The target was a UspA domain-containing protein from Eubacteriales.

Target sequence: MNQPSVVVCVTDQQSCVRLIHEGSRISVENSLPLYVLSVVPLKVAPRSCGEALEYLFSASREAGAEMTVFYHCDVLSTALSFIHKRNAAHVVLGQGSTADSSFIKGMMEGCGASIHVVDKNGSKTDYPTSARLDYNRGA

Starting nanobody, numbered sequentially along the chain: EVQLVESGGGLVQPGGSLRLSCVGSGRGIEYANMGWYRQAPGQEPEFLARISPLGYTAYADSVKGRFTISRDLAKSTVYLQMDYLKPEDTAVYYCNAINFALNVDAWGQGTQVTVSS

A model of the two together, with the target as the first chain:
């Protein structure tokens, strides 16, 4: 059984460092490993995201996190697979566009982790895990 | 590889204060969550406080408001300031460092704190 973790999902934007910082807070609160994930859609040329990803790799290292980047056409499915592989108990997501809302909904429907959404102003909305609710009902 | 050495324990009267130090060394220590735990004889270890590499903190409810964790990255040292000490705080205090991505999971040897009249 894999130990639980915190997974921070970032795009190739330097402003996503705020998500990594929230992940660090959750990691220390729950004593959990911290991972940073970026799934870059295949339509996006890799060179167009290189500077932002390099910045985020550095921010992840400073936070004590391991960062992984995938290039894949199905961003949601790839993210959910990673979250499952890492046994995420907590997932941190950003919110700043309509595409973010669809992705956030997909994450809530597709994983049992607690979802923490951080908007562009740093405001946080937390959605408790359905897996913890199911566990409490079965206990 | 990672080594932690606690210090600052001792005998103190109820209501007094102590400051514990934990000096860390080894690869990856600067990226670890650092924490303090305590254990009285015959009891399970109790979590007290933790601090992330970025300085975010968490506290057990039993010590919130009385204990303060801090860290000096330049000195690779984490501190636990303990105020308003009670006889129930008597225990061996352990420092811990964890970063599972770098395979850091280290404990110090412990330092005794005794709160007694």
């Amino acid at each position: 059984m894999n130990q639980p973790s915190v997974v921070v999902c970032v795009t190739d934007q330097q402003s996503c460092v705020r998500l990594i910082h929230e992940g660090s807070r959750i990691s220390v609160e729950n004593s959990l490993p911290l991972y940073v994930l970026s799934v870059v859609p295949l339509k996006v040329a890799p060179r167009s995201c290189g500077e932002a990803l390099e910045y985020l790799f550095s921010a992840s290292r400073e936070a004590g996190a391991e960062m992984t980047v995938f290039y894949h056409c199905d961003v949601l499915s790839t993210a959910l697979s990673f979250i499952h592989k890492r046994n995420a108990a907590h997932v941190v997501l950003g919110q700043g566009s309509t595409a973010d809302s669809s992705f956030i909904k997909g994450m809530m429907e597709g994983c049992g982790a607690s979802i923490h959404v951080v908007d562009k102003n740093g405001s946080k909305t937390d959605y408790p895990t359905s897996a913890r609710l199911d566990y409490n009902r079965g206990a | 590889e990672v080594q932690l050495v606690e210090s600052g324990g001792g005998l103190v009267q109820p209501g007094g204060s102590l400051r514990l130090s934990c000096v860390g060394s080894g690869r990856g220590i600067e990226y670890a969550n650092m924490g303090w735990y305590r254990q009285a004889p015959g009891q399970e270890p109790e979590f007290l406080a933790r601090i992330s590499p970025l300085g975010y903190t968490a506290y057990a409810d039993s010590v919130k408001g009385r204990f303060t964790i801090s860290r000096d990255l330049a000195k690779s040292t984490v501190y636990l300031q303990m105020d308003y000490l009670k006889p129930e705080d008597t225990a061996v205090y352990y420092c811990n460092a964890i970063n599972f991505a770098l395979n850091v999971d280290a404990w110090g040897q412990g330092t005794q704190v005794t709160v007694s009249s």

All structures and outcomes here were computed predictions, and none was checked by experiment.

## Step 1: L54Q

The binder's Leu54, in CDR2, lay against His21, Ser24 and Ala63 on the target's helices. With L54Q, predicted binding came out far weaker than for the starting design. No reliable binding position emerged for the variant. Leucine offered a branched, nonpolar surface, and glutamine's amide probably lost contact with water there without finding a compensating partner.

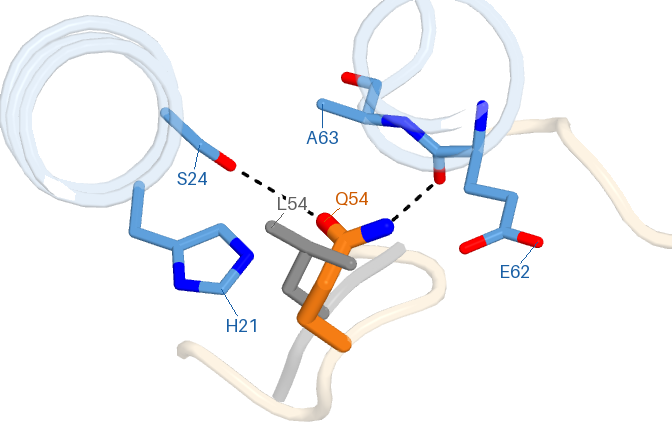
L54Q near the target's His21, Ser24, Glu62 and Ala63, with the old side chain gray, the new one orange and target residues blue. The close-ups each come from a single predicted structure, whose polar contacts are dashed; some don't hold up in repeat predictions, and the text doesn't count them.

## Step 2: R50K

Arg50, also in CDR2, hydrogen-bonded to the backbone of the target's Val28 and rested against Val28 and Ser31. The takeaway for R50K was that predicted binding deteriorated sharply. The variant could not be placed on the target with confidence. Since lysine kept the positive charge, the site likely depended on arginine's reach and its flat, hydrogen-bonding guanidinium group.

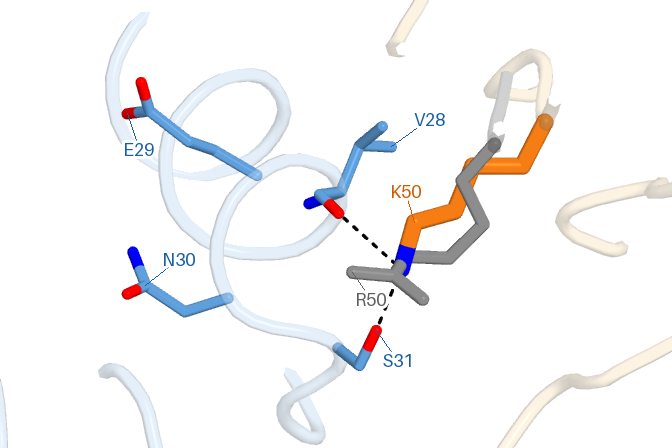
R50K with the target's Val28, Glu29, Asn30 and Ser31.

## Step 3: Y31F

The binder's Tyr31, in CDR1, leaned on the target's Arg61 and Glu62. The sequence containing Y31F was predicted to bind more loosely. Phenylalanine touched the same residues, and the binder's Arg50 even gained a hydrogen bond to the target's Ser31. The contacts did not explain the loss, though tyrosine's hydroxyl may have suited these charged surroundings better than a bare ring.

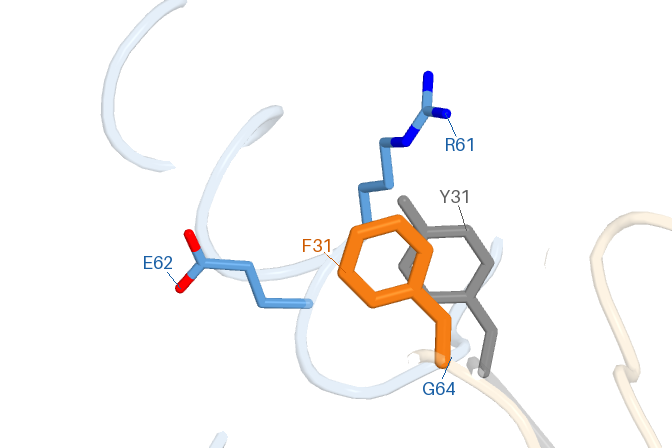
Y31F with the target's Arg61, Glu62 and Gly64.

## Step 4: Y31K

This change put a flexible, positive side chain in place of the Tyr31 ring that met the target's Arg61 and Glu62. The computed verdict on Y31K was a severely impaired binder. Its placement became uncertain. Lysine might have paired with Glu62, but it also brought a like charge near Arg61 and gave up the broad aromatic face, which probably mattered.

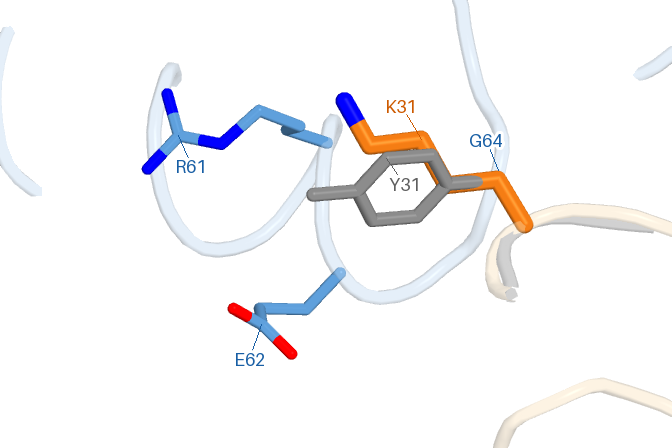
Y31K laid onto the earlier design's pose, with the target's Arg61, Glu62 and Gly64.

## Step 5: A58I

Ala58, in the binder's CDR2, sat against the target's Glu29. Introducing A58I greatly decreased the predicted affinity. No dependable complex was obtained. A spot filled by a single methyl group probably had little room for isoleucine, whose greasy bulk would also have been a poor neighbour for a carboxylate.

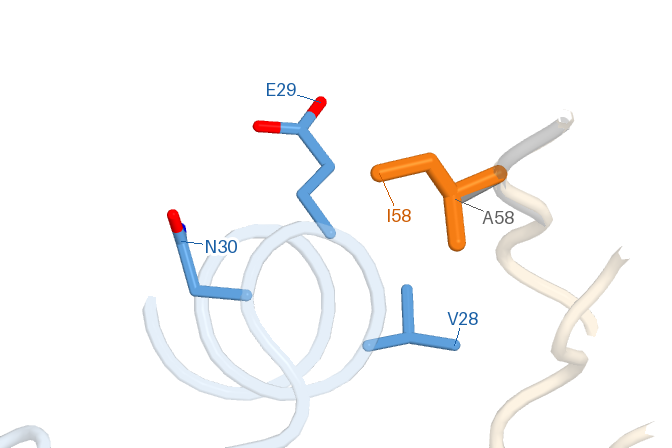
A58I laid onto the earlier design's pose, with the target's Val28, Glu29 and Asn30.

## Step 6: Y31D

Here the binder's Tyr31, beside the target's Arg61 and Glu62, became a short, negative residue. With Y31D, modelled binding came out far weaker than for the best design so far, still the starting sequence. The binding arrangement was again unresolved. Both charges had fared much worse than phenylalanine, suggesting that the ring mattered most and the hydroxyl added to it.

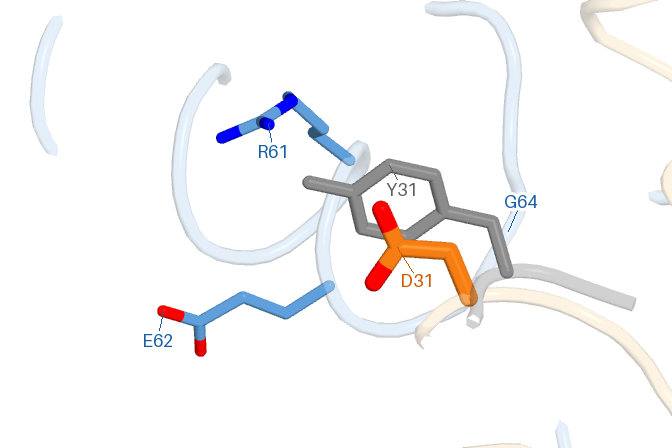
Y31D with the target's Arg61, Glu62 and Gly64.

## Step 7: I29V

The binder's Ile29, in CDR1, made no lasting contact with the target. The takeaway for I29V was that predicted binding improved, and the change was carried forward. Valine made no steady contact either, so the interface offered no direct explanation. The slightly smaller side chain may have helped the loop carrying Tyr31 to settle.

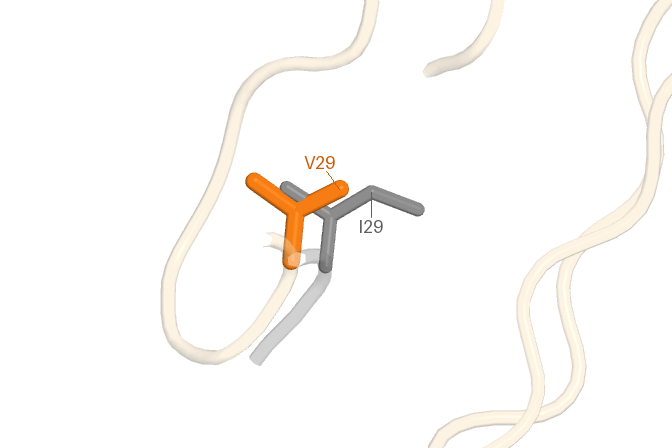
I29V, with no target residue close enough to be drawn.

## Step 8: S52N

In CDR2, Ser52 hydrogen-bonded to the target's Ser24 and touched Val28. The sequence containing S52N was predicted to bind far more loosely than the best design so far. It found no convincing position on the target. Asparagine can also form hydrogen bonds, but its larger amide probably could not fit where the small hydroxyl had approached the helix.

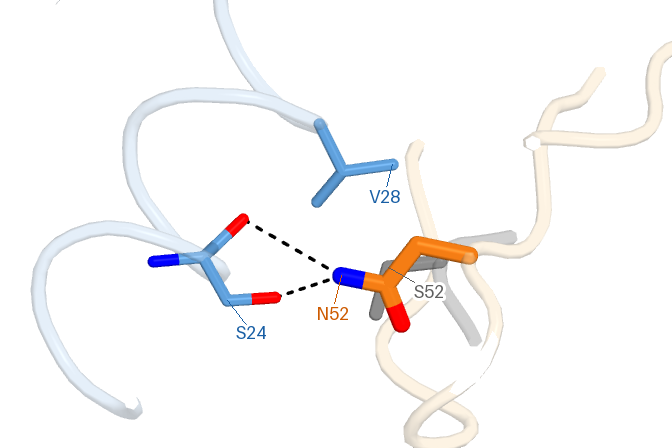
S52N with the target's Ser24 and Val28.

## Step 9: P53E

The binder's Pro53 rested on the target's Ala63. The computed verdict on P53E was a much poorer binder. There was no trustworthy arrangement from which to read new contacts. Proline restricts the backbone and presents a compact, nonpolar ring, so glutamate may have both loosened CDR2 and put an unwelcome charge against alanine, close to the target's Glu62.

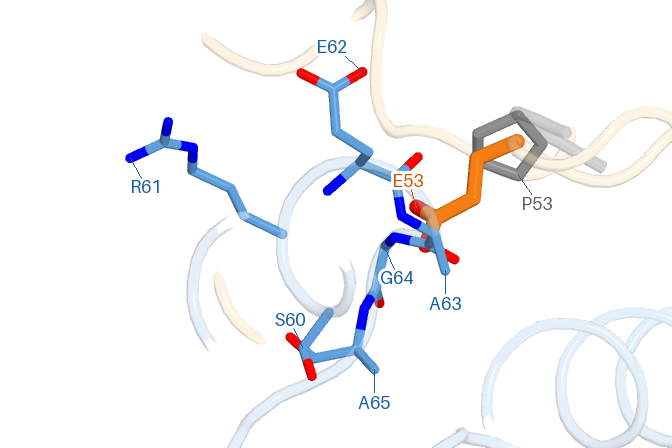
P53E laid onto the earlier design's pose, with the target's residues from Ser60 to Ala65, including Ala63.

## Step 10: R50T

This change shortened the binder's Arg50, which had touched the target's Val28 and Ser31 and bonded to the Val28 backbone. Introducing R50T lowered the expected affinity steeply. The variant's position on the target was left in doubt. Threonine was probably too short to reach that backbone, which, together with the lysine result, pointed to a need for arginine's particular length and shape.

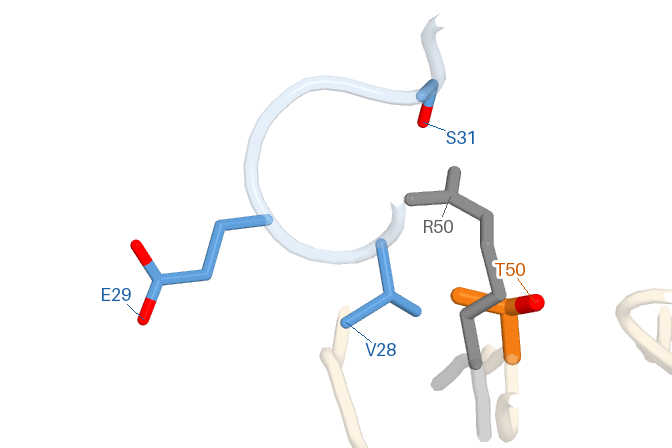
R50T with the target's Val28, Glu29 and Ser31.

## Step 11: Y56H

Tyr56, in CDR2, lay along the target helix over His21, Ser24 and Arg25. With Y56H, predicted binding came out far weaker than for the best design so far. Histidine still touched His21 and Arg25, and it formed a hydrogen bond to Ser24. That bond was apparently no substitute for tyrosine's larger ring, which probably covered the helix better and made a better partner for arginine.

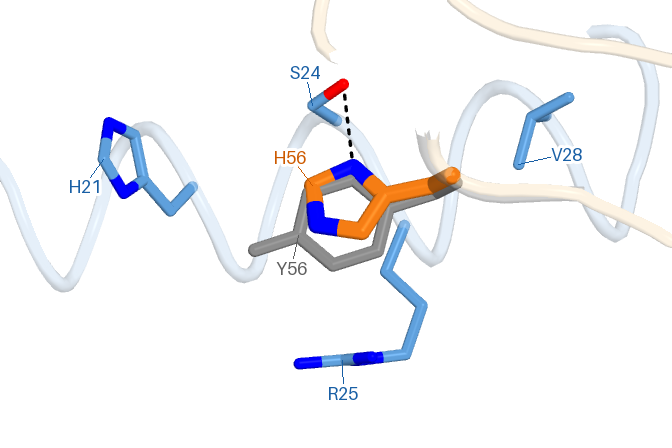
Y56H with the target's His21, Ser24, Arg25 and Val28.

## Step 12: N33P

The binder's Asn33, in CDR1, only grazed the target's Ser27 and Val28. The takeaway for N33P was that predicted binding deteriorated. Proline kept no steady contact with the target. It removed a polar group near Ser27 and may also have strained the binder's backbone, since proline cannot donate a backbone hydrogen bond.

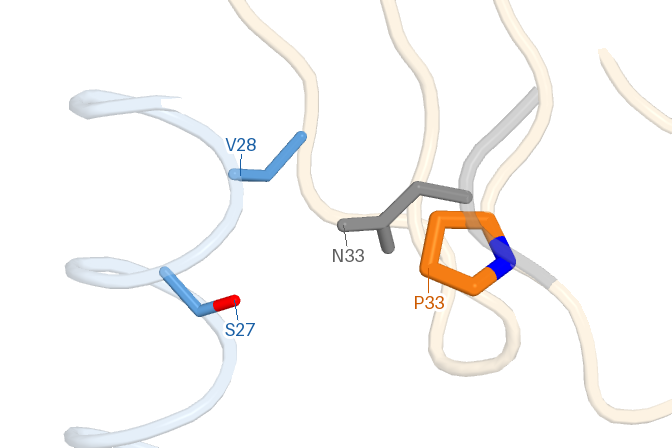
N33P with the target's Ser27 and Val28.

## Step 13: I98N

Ile98, in the binder's CDR3, had no persistent contact with the target. The sequence containing I98N was predicted to bind more tightly, and the change was kept alongside I29V. Asn98 likewise stayed clear of the target, but the binder's Tyr56 gained a hydrogen bond to the target's His21. The benefit was presumably indirect, perhaps a small shift in how the loops sat.

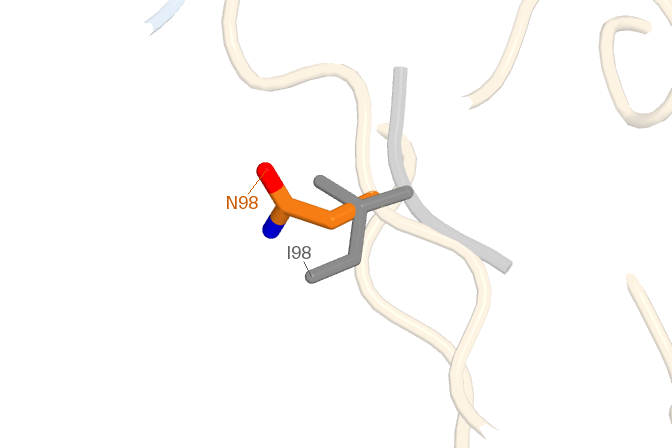
I98N, with no target residue near enough to be shown.

## Step 14: A101V

In the best design so far, Ala101 of CDR3 touched the target's Tyr35. The computed verdict on A101V was an improved binder, and this change too was retained. Valine kept the Tyr35 contact and also reached the target's Pro33 and Glu66. Its extra methyl groups likely filled spare room beside the strands, adding nonpolar contact with the proline and tyrosine rings.

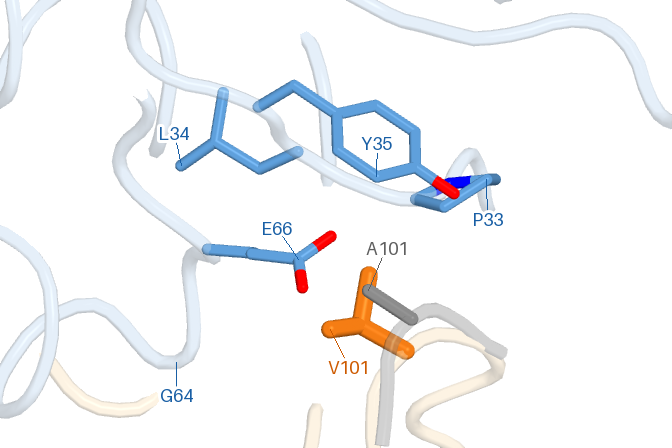
A101V with the target's Pro33, Leu34, Tyr35, Gly64 and Glu66.

## Step 15: F100Y

The binder's Phe100, in CDR3, lay against Gln3 and Pro33 in the target's loops. Introducing F100Y left the predicted affinity about unchanged, so phenylalanine stayed. Tyrosine touched the same residues. The shared ring probably did the work, with the added hydroxyl neither helping nor hindering appreciably.

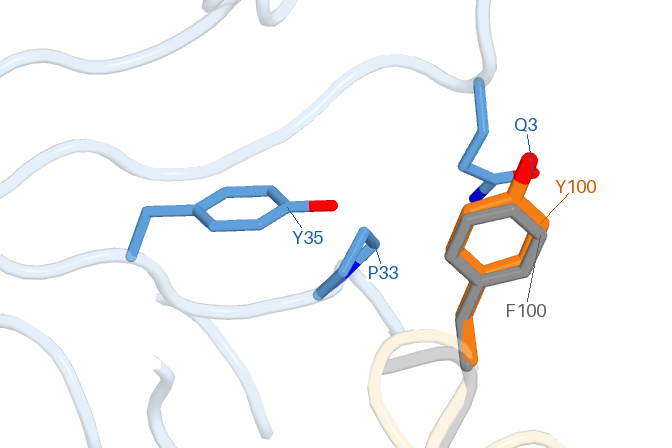
F100Y with the target's Gln3, Pro33 and Tyr35.

## The resulting design

The best design overall combined I29V, I98N and A101V. It was predicted to bind far better than the starting nanobody, with a confidently modelled interface.

Final sequence: EVQLVESGGGLVQPGGSLRLSCVGSGRGVEYANMGWYRQAPGQEPEFLARISPLGYTAYADSVKGRFTISRDLAKSTVYLQMDYLKPEDTAVYYCNANNFVLNVDAWGQGTQVTVSS

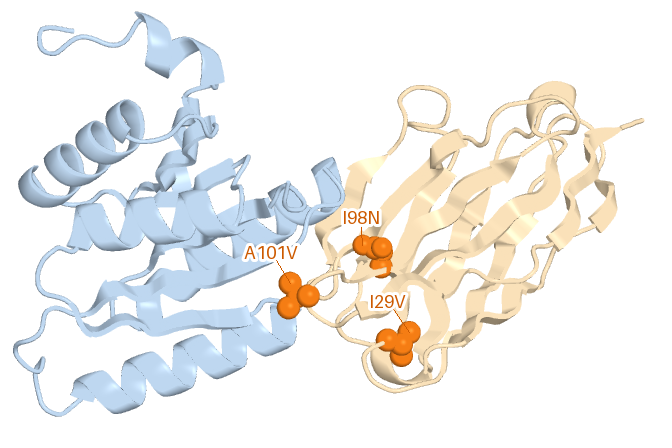
The final complex, with the target pale blue, the binder pale orange and the side chains that differ from the start as orange spheres.

## What the target wanted

The predictions favored keeping the binder's CDR2 intact against the target's helices. That meant Arg50 reaching the Val28 backbone, a small Ser52 bonding to Ser24, nonpolar Pro53 and Leu54 against Ala63, a full tyrosine ring at 56 over His21 and Arg25, and a small Ala58 beside Glu29. Every change tried at these positions caused a large predicted loss, even lysine for arginine.

In CDR1, they favored Tyr31 against the target's Arg61 and Glu62, and Asn33, which hydrogen-bonded to the target's Ser27 in the final complex. In CDR3, they favored an aromatic ring at 100 and the modest nonpolar bulk of valine at 101, both meeting the target's Pro33. The binder's Asn99 also bonded to the target's Gly64 backbone in the final complex, though it was never varied. Away from direct contact, Val29 and Asn98 were preferred to isoleucine.

The changes to avoid, by these predictions, were extra bulk at binder positions 52 and 58, charge at 31 or 53, a polar amide at 54, a smaller ring at 56, proline at 33 and the loss of Arg50.